# Fitting a helical minibinder to a Helicobacter metallopeptidase

A surface that mixes oily side chains with charges and exposed backbone poses a chemical problem: a binder must cover the nonpolar parts while replacing the hydrogen bonds that polar groups lose with water. The target here was an M67 family metallopeptidase from Helicobacter, possibly a single domain of it, and the binder was a 73-residue helical protein.

Target sequence: MCLKLSTQHYQALLEHATKDSKLECCGYLLGYSQQNQNILNSIYPMRNAHSFPQTHFAFVPQEQLQVFHHCKSQNLQIIGIYHSHPSSPPIPSKEDLRFAYFEELSFLIISLQYGINLASYRISHNHTREERIEILGNSLR

Starting binder: MSDIEQAKEFLDEWLDEVEEAIDNKGSLTPKEIARRLDELHIALQQFRKMVKGDPDAEKRMERFEELVEKFRQ

Computed backbone of the complex, before any changes:
């Protein structure tokens, strides 16, 4: 299992995560699923609606519905969510684990603690499994 | 309009989306069904936080949870 993204996608994630680097950013990963691989087409940045955005994130339900309709209109799938950790490693917190119950979605974390570090997870019942992140240059398979 | 009243309106829209998904489930692969369930689960988590303490909104949440379980089966 793998999350595949381009260098352009990586840069877009960094731009969002560093725009206000003291706060958690969050959003959706949109694209396609093939053979247990999540293939990123685009990110959908979301407003962090949490009262304590330095260490938490929350989506706004009306914006979630907009993402759903956007995916339908563009023939895209939600393939995951992402958020940043301004001051912690790219490891799911206990709160992230309570939030996440995903068999198919990638759970991407962007850590800003010691430079830029990415990790992605698939989180199922009682198990968290780190998945491989492949950053694809300009070459196609 | 209050935040809770907005939440109820969006819950009603989500209820409509789940009912449509149930009606169209036969055209979905098992993997598409599983992905759809993951999406619905994200929405459920956010709404649970918003509706706590309002009996009418909590009733809508219960219906939403019932429909999601029906979609799973």

All structures, and every verdict on whether a mutation helped, hurt or left binding alone, came from computation rather than measurement. Each mutant was built on the best design so far and compared with it. Mutations always refer to the binder, and target residues are identified as such.

## 1. R35L+D38K+I42H

All three positions lay on helix 2. R35 formed a salt bridge with target E104 and hydrogen bonds to target S33, N38 and the I78 backbone. D38 hydrogen-bonded to the target backbone from E103 to L105, and I42 rested against target F59 and F102.

The mutant was predicted to bind worse, and no reliable complex emerged. Leucine cannot replace arginine's polar bonds, lysine cannot accept hydrogen bonds as aspartate does, and histidine brings polarity to an aromatic patch. Any of these could have been responsible.

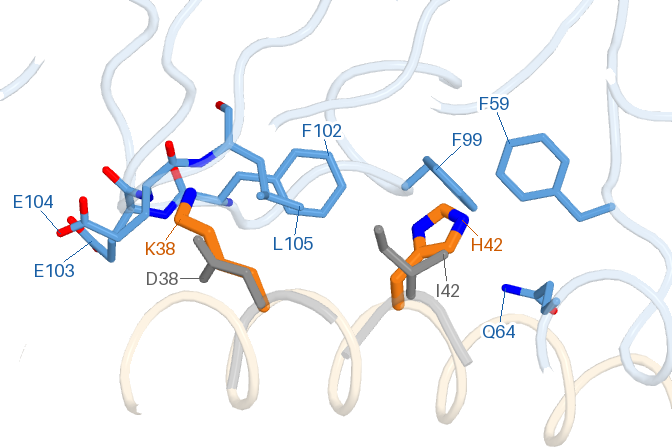
D38K and I42H laid onto the earlier pose near target F59, F102 and E103 to L105, with old side chains gray, new ones orange and target residues blue. Throughout, dashed lines are the polar contacts of just the one model drawn; the discussion ignores those that don't recur across predictions.

## 2. R35T+A43L

R35 reached target S33, N38, I78 and E104, whereas nearby A43 only grazed target Q64.

Computed binding went down, leaving the binder's placement uncertain. Threonine is short and uncharged, so it probably could not span arginine's partners, although the added bulk at position 43 may also have mattered.

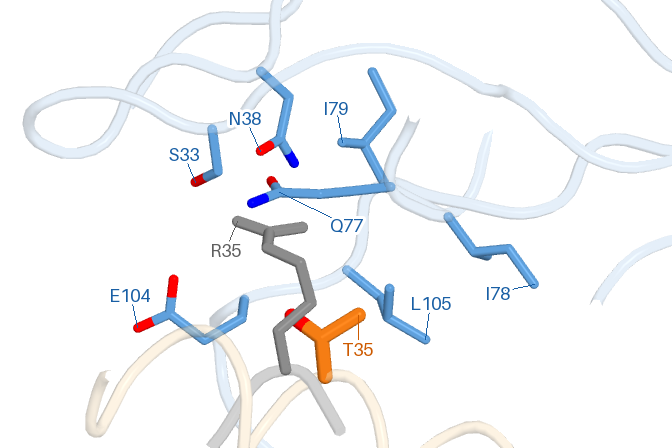
R35T among target S33, N38, I78 and E104.

## 3. F10Y+A43K

F10, on helix 1, lay against target Q62, and A43 had its marginal contact with target Q64.

Predicted binding was essentially unchanged, and the starting design was retained. Y10 met target L65 and K43 met target F68. Binder E13 gained a salt bridge with target K72, but binder E13 and W14 both left target L65. Gains and losses may have cancelled.

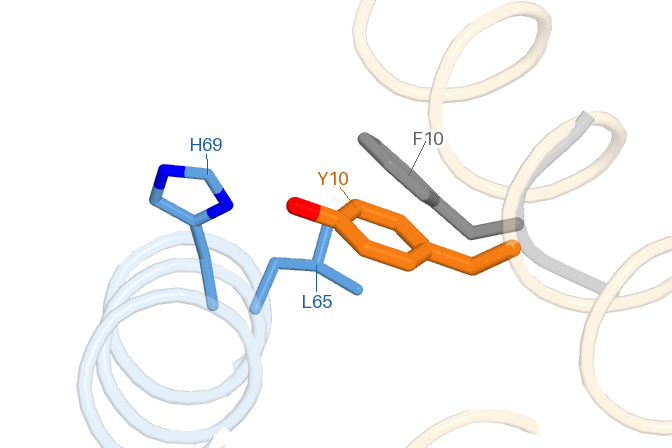
F10Y near target L65 and H69, with the old binder laid onto the new pose.

## 4. W14M+L37M

W14, on helix 1, covered target Q64, L65 and F68. L37, on helix 2, had no consistent partner on the target.

The modelled interaction got stronger, making this mutant the best design so far. Neither methionine made a lasting target contact, so their own contacts did not explain the gain. Elsewhere, binder I42 traded target F59 for L105, and binder A43 reached target F68. Removing the bulky tryptophan may have let the helices settle differently.

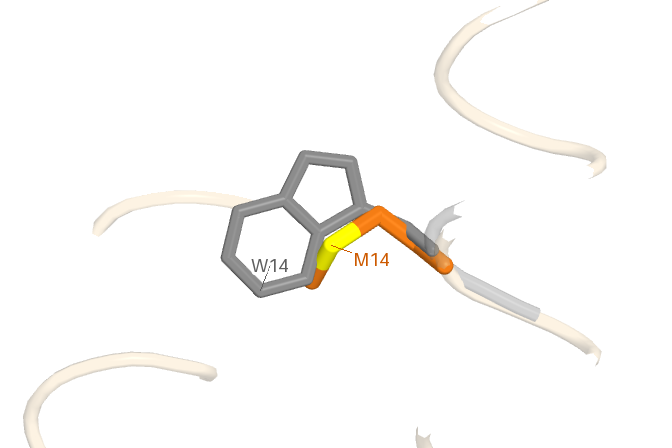
W14M, with the old binder laid onto the new pose and no target residue close enough to draw.

## 5. E13I+E17Q

On helix 1, E13 brushed target H69 and K72, while E17 formed a salt bridge with that lysine.

The pair was expected to reduce affinity, and the model gave no dependable binding arrangement. Both mutations removed negative charge beside a positive target residue, which plausibly weakened the attraction.

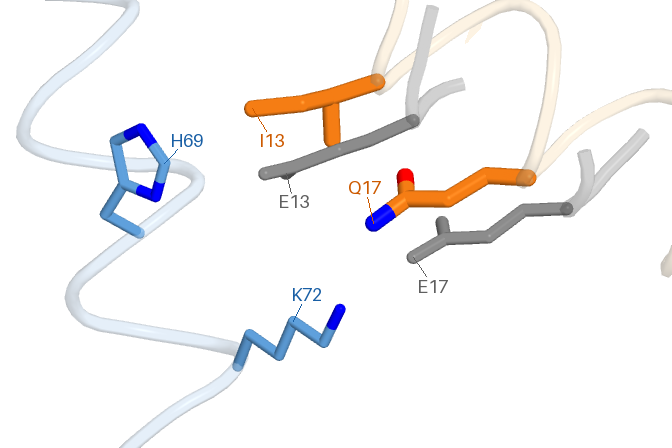
E13I and E17Q beside target H69 and K72.

## 6. Q6F+R35G+I42T

Q6, on helix 1, made only light contact with target L65. R35 bonded to target S33, N38 and the E104 backbone, and I42 nestled among target Y28, F68, I78, F102 and L105.

Computed binding fell sharply, with no trustworthy pose. Glycine removes the arginine side chain and tends to destabilize helices, while threonine brings a hydroxyl into largely nonpolar surroundings. Both were plausible costs, and the effect of Q6F could not be separated.

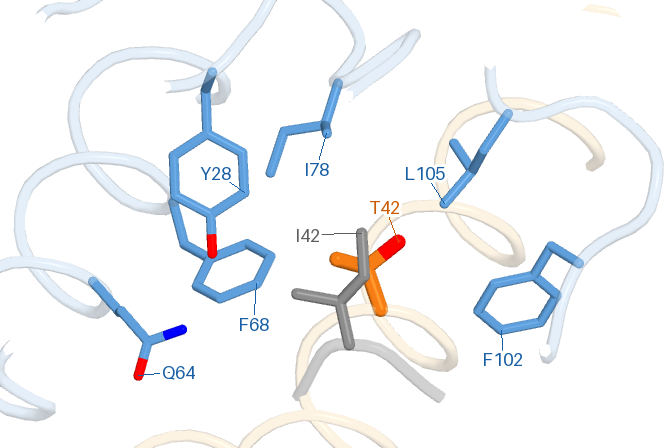
I42T surrounded by target Y28, F68, I78, F102 and L105.

## 7. F10L+Q45D

F10 now lay against target L65, F68 and H69. Q45, on helix 2, hydrogen-bonded to the backbone of target F99.

This combination was computed to be unfavorable, and its docking was unresolved. Leucine offers less surface than an aromatic ring. Aspartate is shorter than glutamine and cannot donate a hydrogen bond to a backbone carbonyl, so either mutation might have loosened the fit.

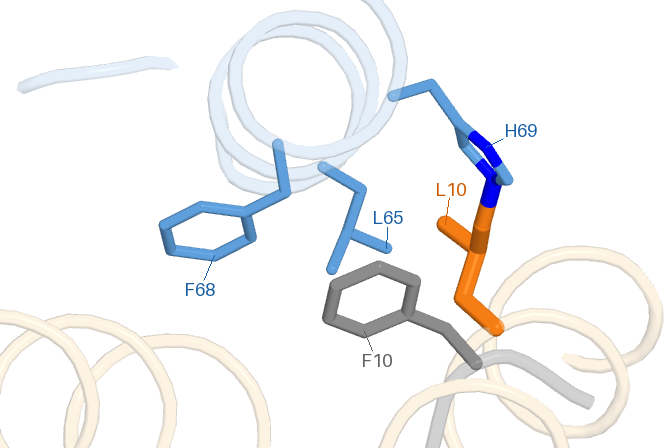
F10L next to target L65, F68 and H69.

## 8. L11Y+Q46H+R72M

L11 on helix 1 and R72 on helix 3 had no stable target contacts. Q46, on helix 2, leaned on target Q64.

The mutant was predicted to bind far better and became the best design so far. In a shifted pose, Y11 hydrogen-bonded to target Q64, and M72 lay against target F102. H46 contacted target F57, A58, F59 and F99 and hydrogen-bonded to the F59 backbone.

Histidine combines a flat ring with polar nitrogens, which seemed well suited to an aromatic patch with exposed backbone. All three residues gained partners, however, so none could take sole credit.

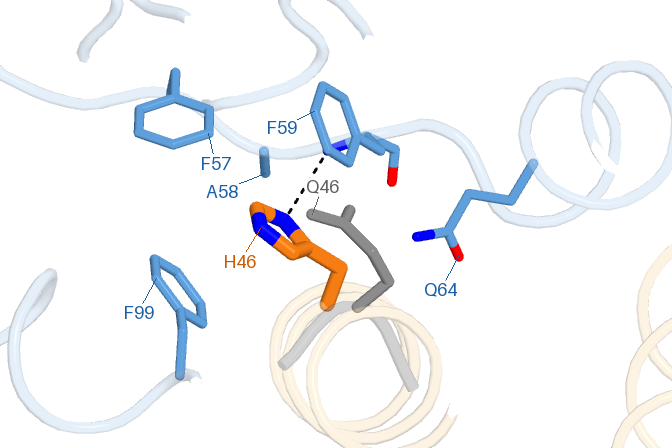
Q46H among target F57, A58, F59, Q64 and F99, with the old binder laid onto the new pose.

## 9. D38S+I42A

D38 now hydrogen-bonded to the target loop backbone from Y101 to E104. I42 occupied a pocket lined by target I81, F99, L105 and F107.

The modelled interaction became much weaker, and no convincing complex formed. A serine hydroxyl probably could not serve several backbone NH groups as a carboxylate can, and alanine would leave the pocket underfilled.

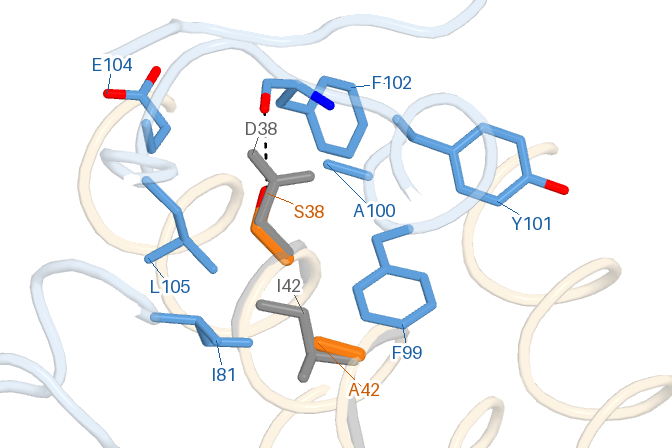
D38S and I42A near target I81, F99 and the loop from A100 to L105.

## 10. R35T+D38A

R35 paired with target E104 and bonded to target S33, N38 and I78. One helical turn away, D38 held the backbone of the loop carrying target E104.

Predicted binding dropped steeply, without a well-defined pose. The likely cause was the loss of both charged residues, whose hydrogen bonds had held that loop from neighboring positions.

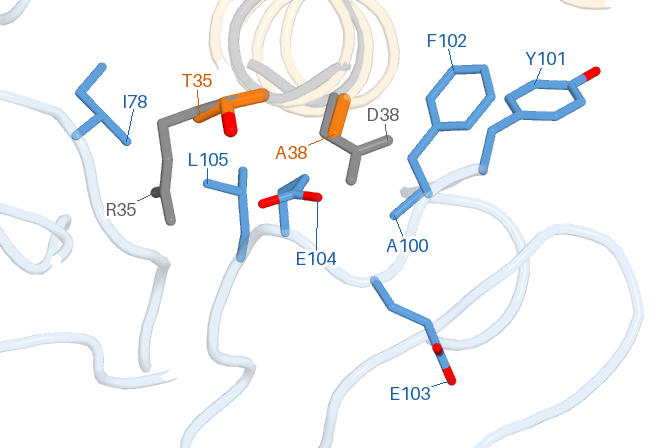
D38A and R35T laid onto the earlier pose beside target I78 and A100 to L105.

## 11. M37W+K49Y+M72S

M37 and M72 both touched target F102. K49, on helix 2, made a salt bridge with target E95 and a hydrogen bond to the target F57 backbone.

These mutations were expected to reduce affinity greatly, and the binder could not be placed with confidence. Tyrosine removed the positive charge, serine offered little nonpolar surface, and tryptophan may have crowded target F102. Their individual shares remained unknown.

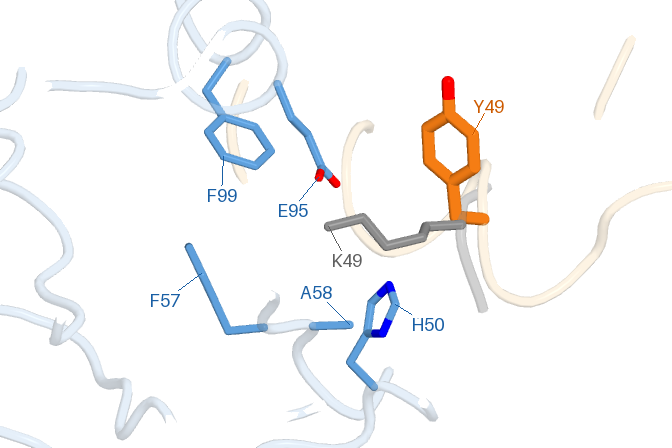
K49Y laid onto the earlier pose near target F57, A58 and E95.

## 12. A34S+I42G

A34, on helix 2, sat against target F102, while I42 filled the pocket of target I81, F99, L105 and F107.

Computed binding went down a long way, and the pose was indeterminate. Glycine would empty the pocket and make the helix more flexible, probably a larger disturbance than serine's added hydroxyl.

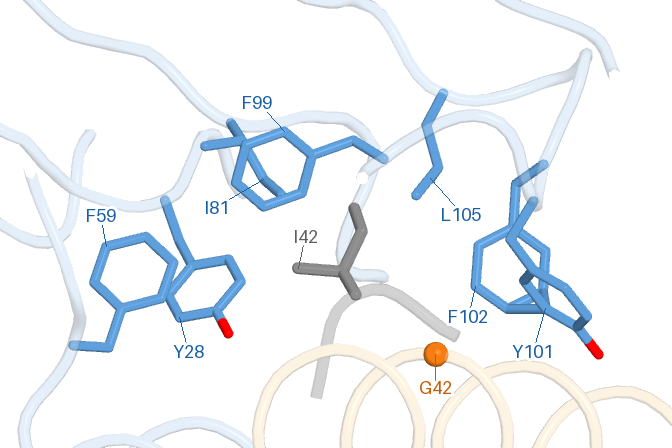
I42G amid target Y28, F59, I81, F99, F102 and L105.

## 13. E39K+I42M

E39 lay along target I78 and L105, one helical turn from I42 in its pocket.

The mutant was predicted to bind worse. It adopted a different pose, with K39 against target Y101. M42 kept target I81 and L105 and gained F102, but lost F99 and F107. Either the charge reversal or methionine's longer, unbranched shape may have displaced the helix.

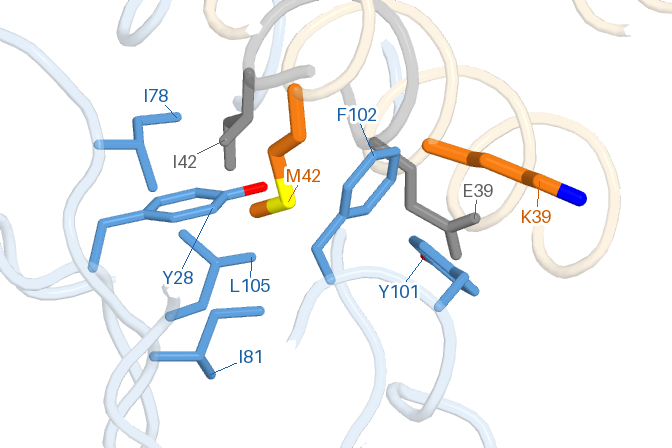
I42M and E39K near target I78, I81, Y101, F102 and L105, with the old binder laid onto the new pose.

## 14. I42V+Q45I

I42 contacted target I81, F99, L105 and F107. Q45 lay against target F99 and hydrogen-bonded to the target R98 backbone.

This pair was expected to enhance affinity and was carried forward as the best design so far. V42 retained target I81, F99 and F107, and I45 stayed on target F99 without the hydrogen bond.

Valine preserves isoleucine's branched, nonpolar character, unlike the similarly sized threonine. Isoleucine at position 45 may have matched the aromatic ring better than glutamine did, though neither mutation was tested alone.

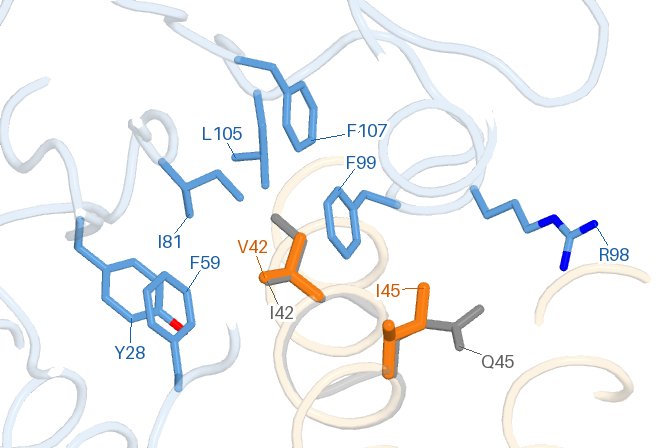
I42V and Q45I beside target I81, R98, F99, L105 and F107.

## 15. E20D+K31R

E20, on helix 1, had no regular target contact. K31, on helix 2, hydrogen-bonded to target N36 and formed a salt bridge with target E104.

Computed binding held about level, so the mutations were not kept. R31 reproduced the lysine's interactions, and D20 still lacked a partner. Conserving both charges apparently preserved what mattered.

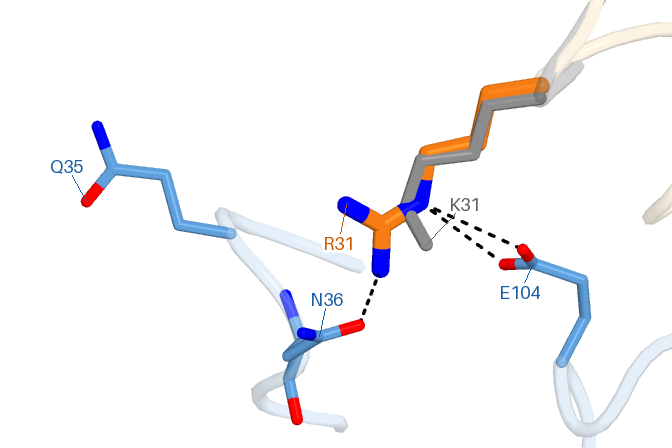
K31R near target Q35, N36 and E104.

## 16. E39N+M50A

E39 rested on target F68 and I78. M50, farther along helix 2, touched target A49 and P61.

The combination was computed to be strongly unfavorable, and no credible pose was found. Both replacements were shorter and probably gave up packing. Asparagine also removed a charge and is a poorer helix former.

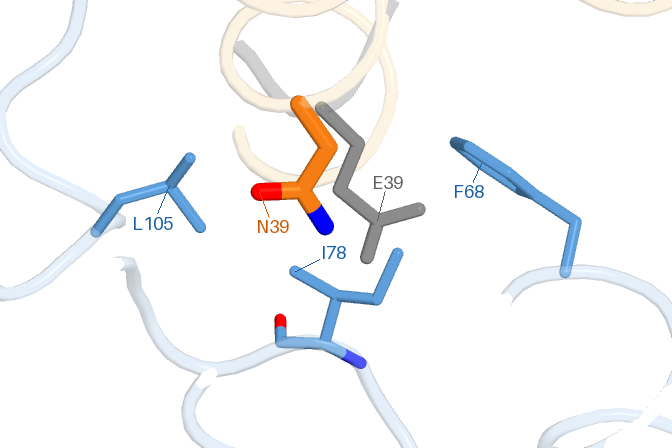
E39N laid onto the earlier pose near target F68, I78 and L105.

## What this target wants from a binder

The best design overall was mutant 14, carrying L11Y+W14M+L37M+I42V+Q45I+Q46H+R72M. It had a confidently modelled interface and was predicted to bind far better than the starting design.

Final binder: MSDIEQAKEFYDEMLDEVEEAIDNKGSLTPKEIARRMDELHVALIHFRKMVKGDPDAEKRMERFEELVEKFMQ

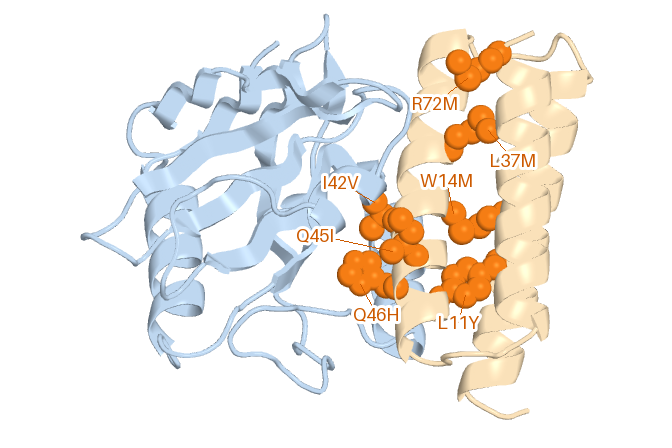
The final complex, with the target pale blue, the binder pale orange and side chains that differ from the start as orange spheres.

Because mutations came in groups, the preferences at single positions are inferences. The predictions favored an interface carried by binder helix 2, with R35 at target E104, S33 and N38, and D38 against the target backbone from Y101 to E104. Positive residues flanked this core: lysine or arginine at 31 for target E104, and K49 for target E95.

They also favored a branched nonpolar residue at binder position 42, facing target I81, F99 and F107, with I45 on target F99 and H46 at target F57 to F59. Binder A34, M37 and M72 enclosed target F102, while E39 and M50 supplied long side chains for packing. On helix 1, the favored set was aromatic at 10, Y11 for target Q64, methionine at 14, and acidic at 13 and 17.

The predictions argued against replacing binder R35 or D38, putting tiny, polar or long unbranched residues at 42, and removing the charges or packing around this core.